Side-chain changes in a nanobody against a Szabonella alba DUF1311 protein

The surface this nanobody covered on the DUF1311 domain-containing protein from Szabonella alba was mostly helical, with hydrophobic side chains lying beside glutamates and arginines. All structures here were computed, and every effect on binding reflects how a structure predictor rated the interface, with nothing measured.

Target sequence: MQAEITLCLEEERARADARLNEVYAEAMTALRAMDAALSPEDRGAEMALRAAQRNWIIFRDTACEAEGYLMRGGSGETMVVVGCQARLTEARIADLEILTETR

Starting nanobody: QVQLQESGGGLVQPGGSLRLSCAASGSTISRYILGWYRQPPGKQREWVATITFFGSTFYADSVKGRFAISRDNAKNTVYLQMNDLKPEDTAVYYCNALWAALGSWGQGTQVTVSS

Predicted complex (target, then binder):
């Protein structure tokens, strides 16, 4: 049943979002420490990650909106969008964890 | 583009068991919400079971407690374990992504439950 699956996917997205926020905060802490060890003119790690995350959020939502068009006009569109967002958020968590491991 | 191929069907007596396999190629199954569907003789194709990205499972009421969907990402394969089979489970079984519009249906695998 599509509605039951959609509710499950919304919960999976919410858990992924919460974990992403934790990993992002950890990565930001690591990059601030890296910048603090550099001379002022060589700093930029925190700003690069902040910009990357802002752009990634836009990418996730627009890419998943496009994927949702596969089910345009039906109850399955929301399920596709939410599932896509959960999937991409899990992938982003893995990418950001690389930055937490550099400490 | 992912390609999916079903196998494991056959003739079985009522109460028997079968395990269906859905082997994927061209992409990894971890990118998809996958499910099993069936088409009984002379009837419309109907949903059977679904597994999500994180392994949550959902079943049609007619198969709850008897069927189990699972996946093996290392083998790029989704399974349907069918237990306590009944004559009304007779159908061609298909696997597909949740939004079937992305791909075509395969040939399926025939399951026949009869005495």
């Amino acid at each position: 049943m599509q509605a039951e699956i959609t509710l499950c996917l919304e919960e999976e997205r919410a858990r992924a979002d919460a974990r992403l926020n934790e990993v992002y905060a950890e990565a930001m802490t690591a990059l601030r420490a890296m910048d603090a060890a550099l001379s002022p003119e060589d700093r930029g790690a925190e700003m690069a990650l902040r910009a990357a995350q802002r752009n990634w959020i836009i990418f996730r939502d627009t890419a998943c909106e496009a994927e949702g068009y596969l089910m345009r006009g039906g109850s399955g569109e929301t399920m596709v969008v939410v599932g896509c967002q959960a999937r991409l958020t899990e992938a982003r968590i893995a990418d950001l964890e690389i930055l937490t491991e550099t400490r | 583009q992912v390609q999916l191929q079903e196998s494991g069907g056959g003739l079985v007596q009522p109460g028997g068991s079968l395990r269906l396999s859905c082997a994927a190629s061209g992409s990894t199954i971890s990118r998809y919400i996958l499910g099993w569907y069936r088409q009984p003789p002379g009837k419309q194709r109907e949903w059977v079971a679904t597994i999500t990205f994180f392994g949550s499972t959902f079943y049609a009421d007619s198969v709850k407690g008897r069927f189990a969907i699972s996946r093996d990402n290392a083998k790029n394969t989704v399974y349907l374990q069918m237990n306590d089979l009944k004559p009304e489970d007779t159908a061609v079984y298909y696997c597909n992504a949740l939004w079937a519009a992305l791909g075509s249906w395969g040939q399926g695998t025939q399951v026949t439950v009869s005495s």

Numbering runs sequentially along each chain, without an antibody numbering scheme. At the start, the binder's CDR1 touched target Leu9, its CDR2 reached from Glu4 through Glu12 and across to Arg87 and Glu90, and its CDR3 met Ile5, Leu70, Met79 and Val80. Each variant was built on the best design so far, called the baseline, and compared with it.

1. Phe58Ser, in CDR2, was inferior by the score. The phenylalanine had rested against target Glu4, Ile5 and Cys8, and with serine the binder could not be placed reliably. A small polar side chain probably could not replace the nonpolar surface of the ring.

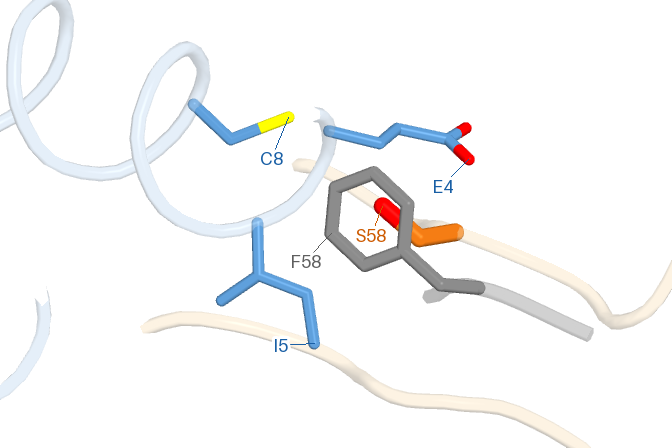
Phe58Ser beside target Glu4, Ile5 and Cys8, with the old side chain gray, the new one orange and target residues blue. Here and below, any dashes link polar atoms that lie close in one sampled model; some don't hold up in repeat predictions, and the text doesn't count them.

2. Arg31Lys in CDR1, Phe54Arg in CDR2 and Leu102Asp in CDR3 together lowered predicted affinity. Arg31 had only grazed target Arg87, while Phe54 had lain against target Glu12 and Glu90, and Leu102 against target Leu70. No trustworthy complex emerged. Putting charges in place of two hydrophobic side chains was a plausible cause, though no single change could be blamed.

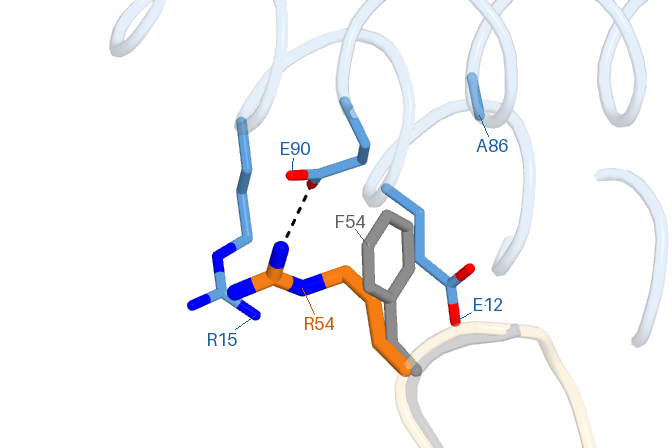
Phe54Arg with target Glu12, Arg15, Ala86 and Glu90.

3. Phe54Asp alone was expected to hurt. It left the binding geometry uncertain, so there were no new contacts to read. Aspartate removed the ring and put a negative charge where phenylalanine had touched target Glu12 and Glu90, which likely brought repulsion.

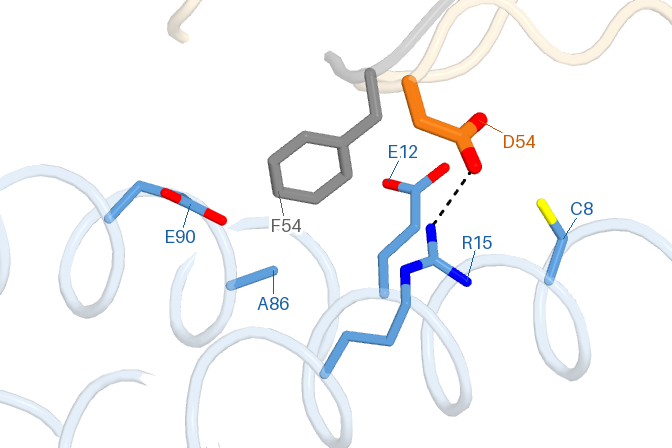
Phe54Asp with target Cys8, Glu12, Arg15, Ala86 and Glu90.

4. With Leu102Phe, the modelled interaction stayed about as strong. Both side chains touched target Leu70, and binder Phe54 picked up a contact with target Ala86. Either hydrophobic shape seemed acceptable here, and the baseline kept its leucine.

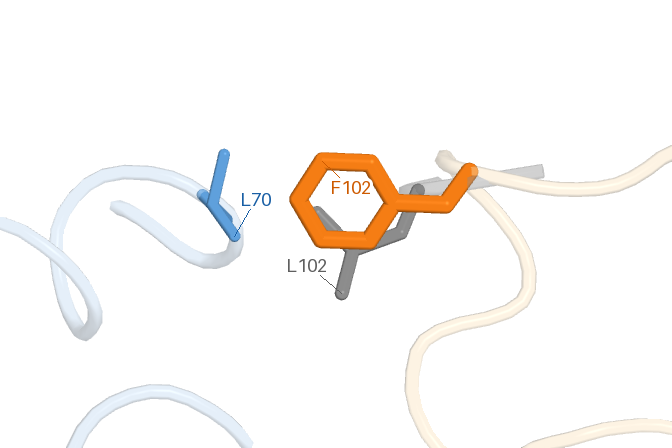
Leu102Phe next to target Leu70.

5. Combining Phe58His with the CDR3 changes Leu98Val and Ala101Ile weakened the modelled interaction. No dependable placement was found. Phe58 had covered target Glu4, Ile5 and Cys8, Leu98 had met Ile5 and Met79, and Ala101 had skimmed Leu70. A more polar ring at 58 may have suited that patch poorly, but its effect was not separated from the others.

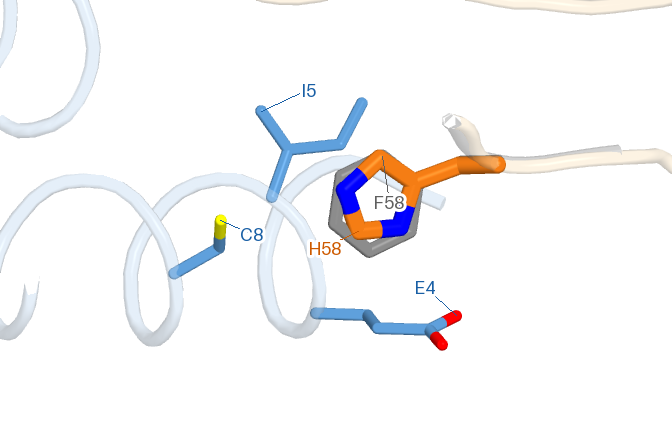
Phe58His near target Glu4, Ile5 and Cys8, with the variant laid onto the earlier design's pose.

6. Ser56Asn, in CDR2, raised predicted affinity and became the baseline. Serine had hydrogen-bonded to target Glu12, whereas the longer asparagine settled against target Cys8. Binder Phe54 gained contacts with target Leu9 and Ala86, while Ile33 lost Leu9 and Thr52 lost its hydrogen bond to Glu12. The added packing may have outweighed these losses, though the contacts gave no clear explanation.

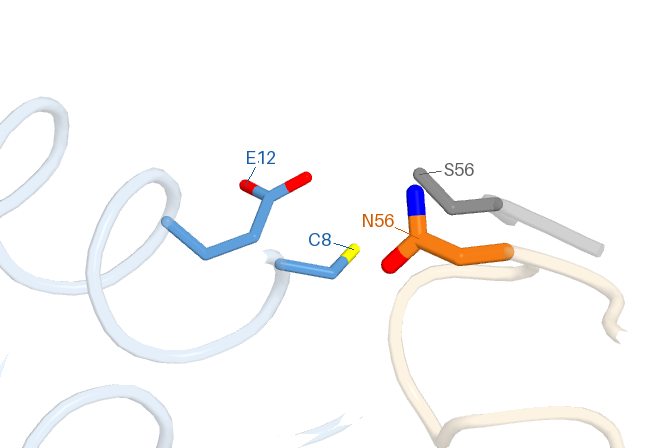
Ser56Asn beside target Cys8 and Glu12.

7. Arg31Phe and Tyr32Trp in CDR1, together with Phe54Tyr, were superior by the score, and all three were carried forward. The binder shifted on the target. Phe31 met target Glu90 and Ala91, replacing arginine's faint contact with the like-charged Arg87. Trp32 lay against Arg87, where tyrosine had made no lasting contact. Tyr54 gave up the phenylalanine's contacts with Leu9 and Ala86, but touched Glu12 and Arg15 and hydrogen-bonded to Glu90.

Elsewhere, binder Ile33 met target Leu9 and Gly83, and both Thr52 and Asn56 now hydrogen-bonded to Glu12. Binder Thr50 left target Ile5, and Phe53 left Gly83 and Arg87. Aromatic rings can pack along arginine and glutamate side chains, which may explain the gain, but the credit belonged to the set.

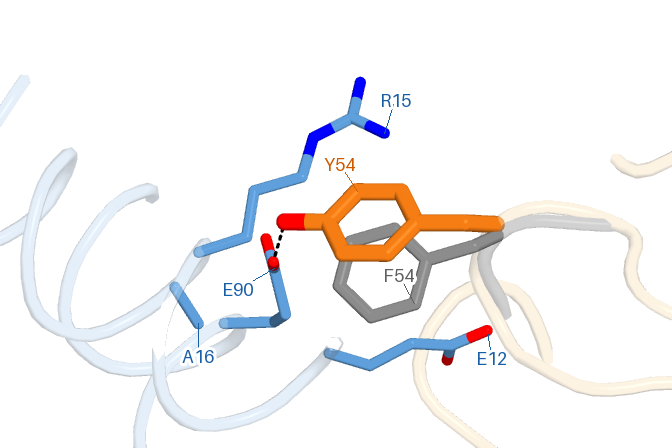
Phe54Tyr with target Glu12, Arg15, Ala16 and Glu90, the old binder laid onto the new pose.

8. Phe31His, along with Phe53Tyr and Asn56Glu in CDR2, made the modelled interaction much weaker. The complex could no longer be predicted with confidence. Phe31 had touched target Glu90 and Ala91, Phe53 had touched Glu90, and Asn56 had met Cys8 and bonded to Glu12. Glutamate at 56 could have repelled Glu12, although the other changes may have contributed.

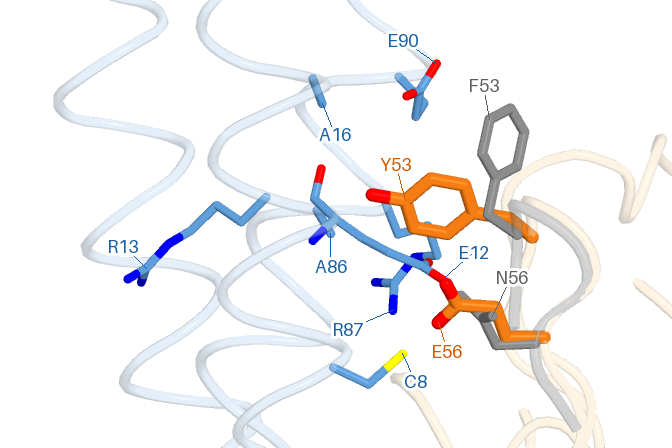
Asn56Glu and Phe53Tyr amid target Cys8, Glu12, Arg87 and Glu90, with the variant laid onto the earlier design's pose.

9. Predicted affinity was lower with Phe31Leu, Ile33Thr and Leu98Val. Leu31 kept target Ala91 and traded Glu90 for Arg87, and Val98 still reached Met79. In CDR1, Thr33 only brushed target Leu9, where isoleucine had sat against both Leu9 and Gly83. That loss of hydrophobic packing was a reasonable suspect, but it was not tested alone.

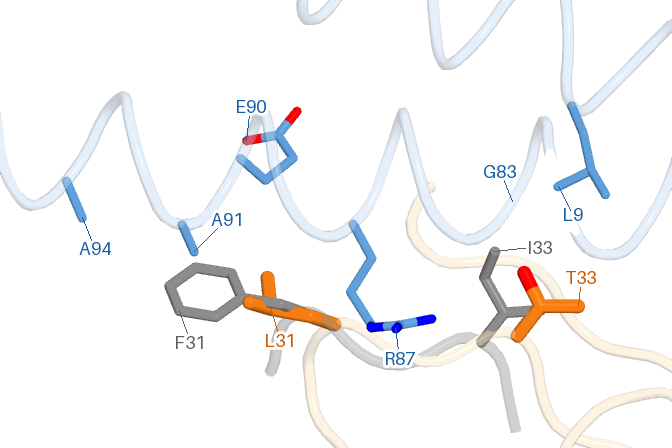
Phe31Leu and Ile33Thr with target Leu9, Gly83, Arg87, Glu90 and Ala91.

10. Trp32Tyr, Tyr54Arg and Ala101Ser together were far inferior by the score. Tyr32 did not hold the tryptophan's contact with target Arg87. Arg54 still touched target Glu12 and Arg15, but it lacked the hydrogen bond to Glu90 and brought its positive charge close to Arg15. Ser101 lost alanine's faint contacts with Glu67 and Leu70, and binder Phe53 moved from Glu90 to Ala86 and Arg87. Lost packing and charge repulsion may both have mattered.

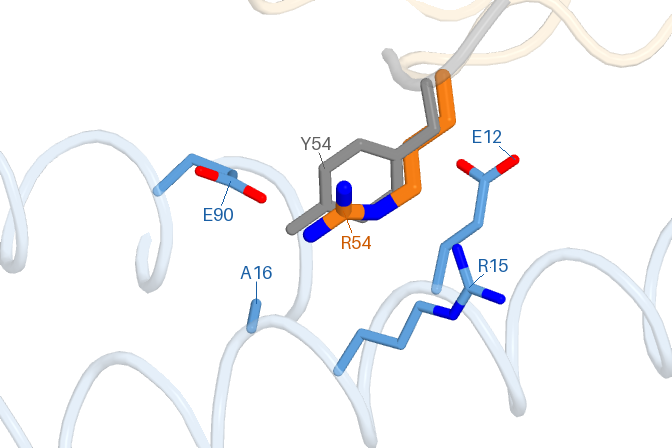
Tyr54Arg with target Glu12, Arg15, Ala16 and Glu90.

11. On its own, Tyr54Arg was expected to hurt. This time arginine formed a salt bridge with target Glu90 in place of tyrosine's hydrogen bond, and it kept the contacts with Glu12 and Arg15. The bridge apparently could not make up for losing the ring and placing a like charge beside Arg15.

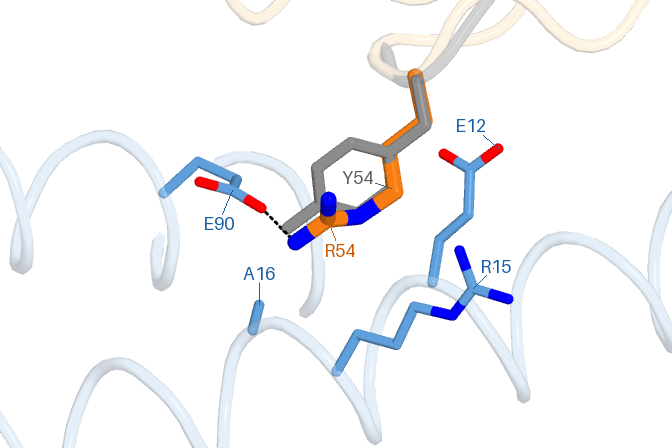
The single change Tyr54Arg among target Glu12, Arg15, Ala16 and Glu90.

12. The modelled interaction got weaker with Phe53Tyr alone. Tyrosine kept the contact with target Glu90, added a hydrogen bond to it and made a backbone hydrogen bond to Glu12. These contacts looked favorable and did not account for the result.

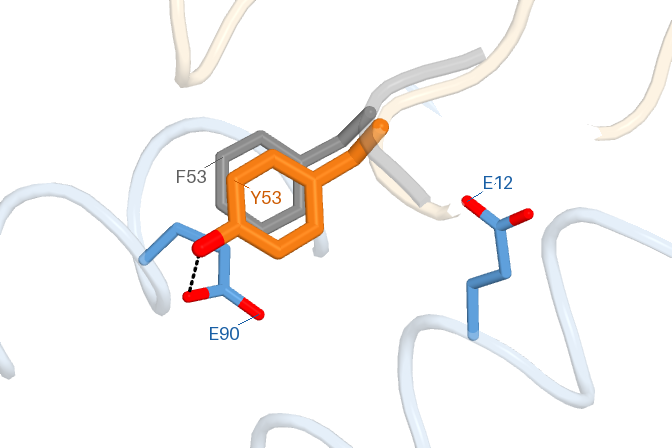
Phe53Tyr with target Glu12 and Glu90.

13. Asn56Phe gave lower predicted affinity. The ring still touched target Cys8 but could not supply asparagine's hydrogen bond to Glu12. A compact polar side chain seemed to suit this spot beside a carboxylate better than a bulky nonpolar one.

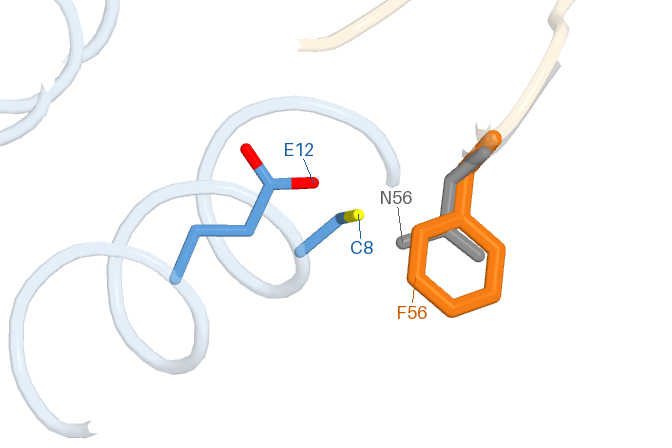
Asn56Phe beside target Cys8 and Glu12.

14. Phe53Leu was expected to help, and it joined the baseline. Where phenylalanine had touched target Glu90, leucine sat against Ala86 and made a backbone hydrogen bond to Glu12. Binder Phe31 gained target Arg87 and Tyr54 added packing against Glu90, while Thr52 lost packing against Glu12. Tyr53 had made a backbone bond to Glu12 too, so the advantage more likely came from a smaller side chain letting its neighbors settle.

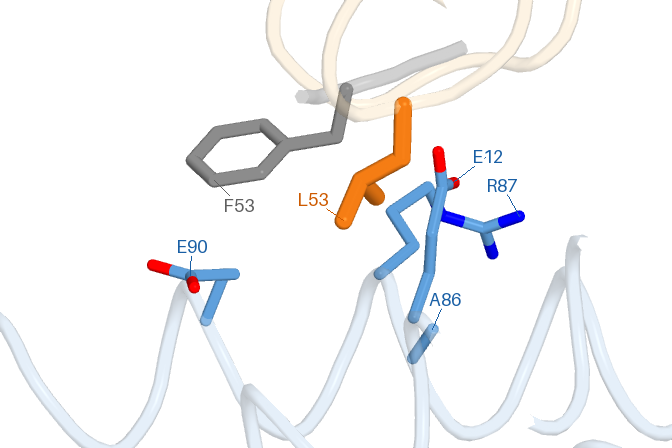
Phe53Leu with target Glu12, Ala86, Arg87 and Glu90.

15. Tyr54Arg, now alongside Leu53, lowered predicted affinity sharply. Arginine again formed a salt bridge with target Glu90 and sat close to the positive Arg15. Tyrosine in this baseline had both packed against Glu90 and hydrogen-bonded to it, so there may have been more to lose than in variant 11.

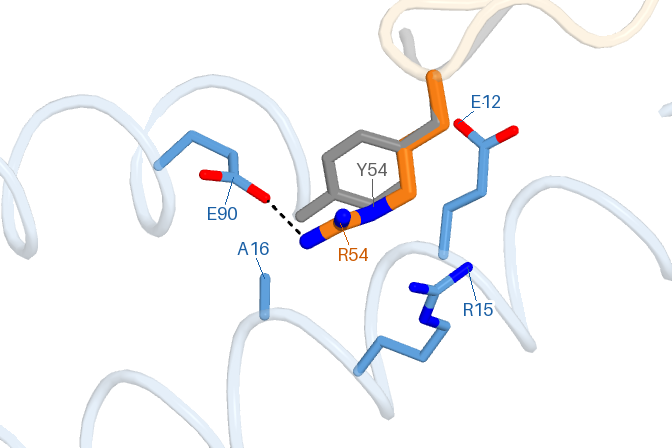
Tyr54Arg in the Leu53 design, with target Glu12, Arg15, Ala16 and Glu90.

16. Ala101Val left predicted affinity essentially unchanged, and alanine stayed. Neither side chain made a consistent contact with the target, which probably explained the indifference. Binder Leu53 gained packing against target Glu12 without an evident benefit.

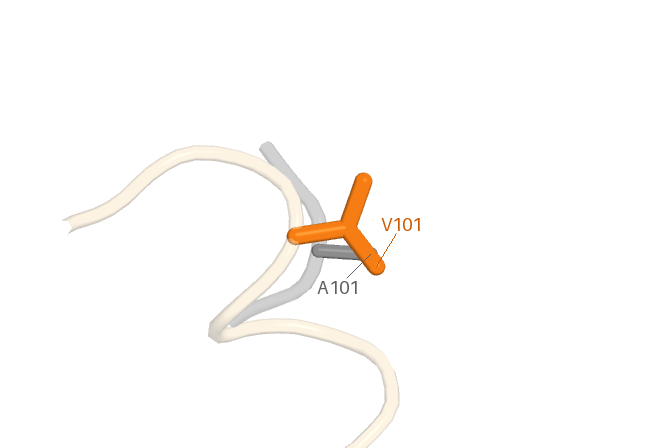
Ala101Val, with no target residue close enough to be drawn.

17. Leu98Pro came out about level by the score and was not kept. Proline preserved leucine's contact with target Met79, and binder Thr50 regained Ile5. A smaller nonpolar side chain appeared sufficient here, even one that restricted the backbone.

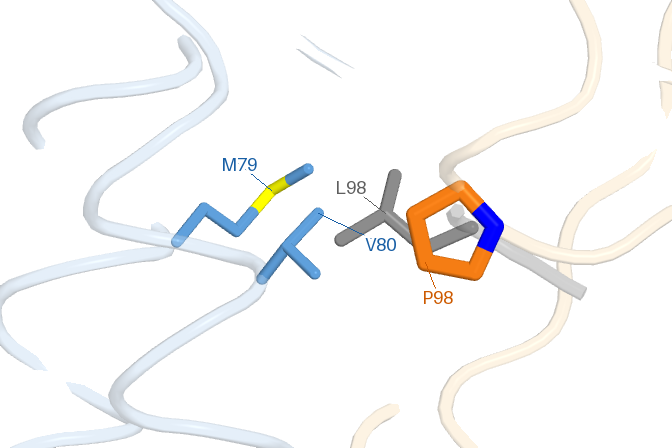
Leu98Pro near target Met79 and Val80.

18. Thr52Met, in CDR2, weakened the modelled interaction. Threonine had touched target Leu9 and hydrogen-bonded to Glu12. Methionine spread across Ile5, Cys8, Leu9 and Glu12 but had no hydroxyl for that bond. Binder Asn56 also lost its bond to Glu12, and Ile33 lost Gly83. The wider packing seemed a poor exchange for these polar contacts.

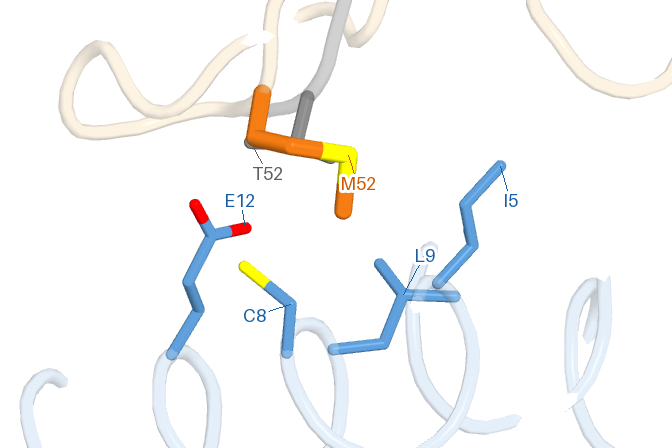
Thr52Met with target Ile5, Cys8, Leu9 and Glu12.

The best design overall was variant 14, carrying Arg31Phe, Tyr32Trp, Phe53Leu, Phe54Tyr and Ser56Asn. It was far superior to the start by the score, although its predicted interface was only moderately confident.

Final nanobody: QVQLQESGGGLVQPGGSLRLSCAASGSTISFWILGWYRQPPGKQREWVATITLYGNTFYADSVKGRFAISRDNAKNTVYLQMNDLKPEDTAVYYCNALWAALGSWGQGTQVTVSS

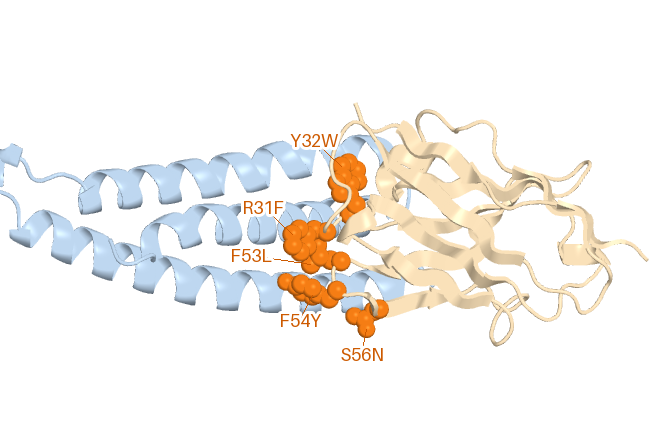
The whole final complex, with the target pale blue, the binder pale orange and the side chains that differ from the start as orange spheres.

The predictions favored a CDR2 that offered uncharged hydrogen-bonding partners to the target's glutamates. Binder Thr52, Asn56 and the backbone of Leu53 bonded to target Glu12, while Tyr54 bonded to Glu90 and lay against Arg15. Leucine suited position 53 better than either aromatic residue tried. In CDR1, the favored design set Phe31 and Trp32 against target Arg87 and Ile33 against Leu9 and Gly83, though these positions were only changed in groups.

Nonpolar side chains carried the rest of the modelled interface. Binder Phe58 covered target Met1, Glu4, Ile5 and Cys8, and framework Trp47 also touched Met1. In CDR3, Leu98 met target Met79, Trp99 met Val80 and Arg87, and Leu102 met Leu70. Proline at 98, valine at 101 and phenylalanine at 102 were tolerated without predicted gain. The predictions argued against a charge of either sign at 54, bulky nonpolar side chains at 52 or 56, and trading the ring at 58 for serine.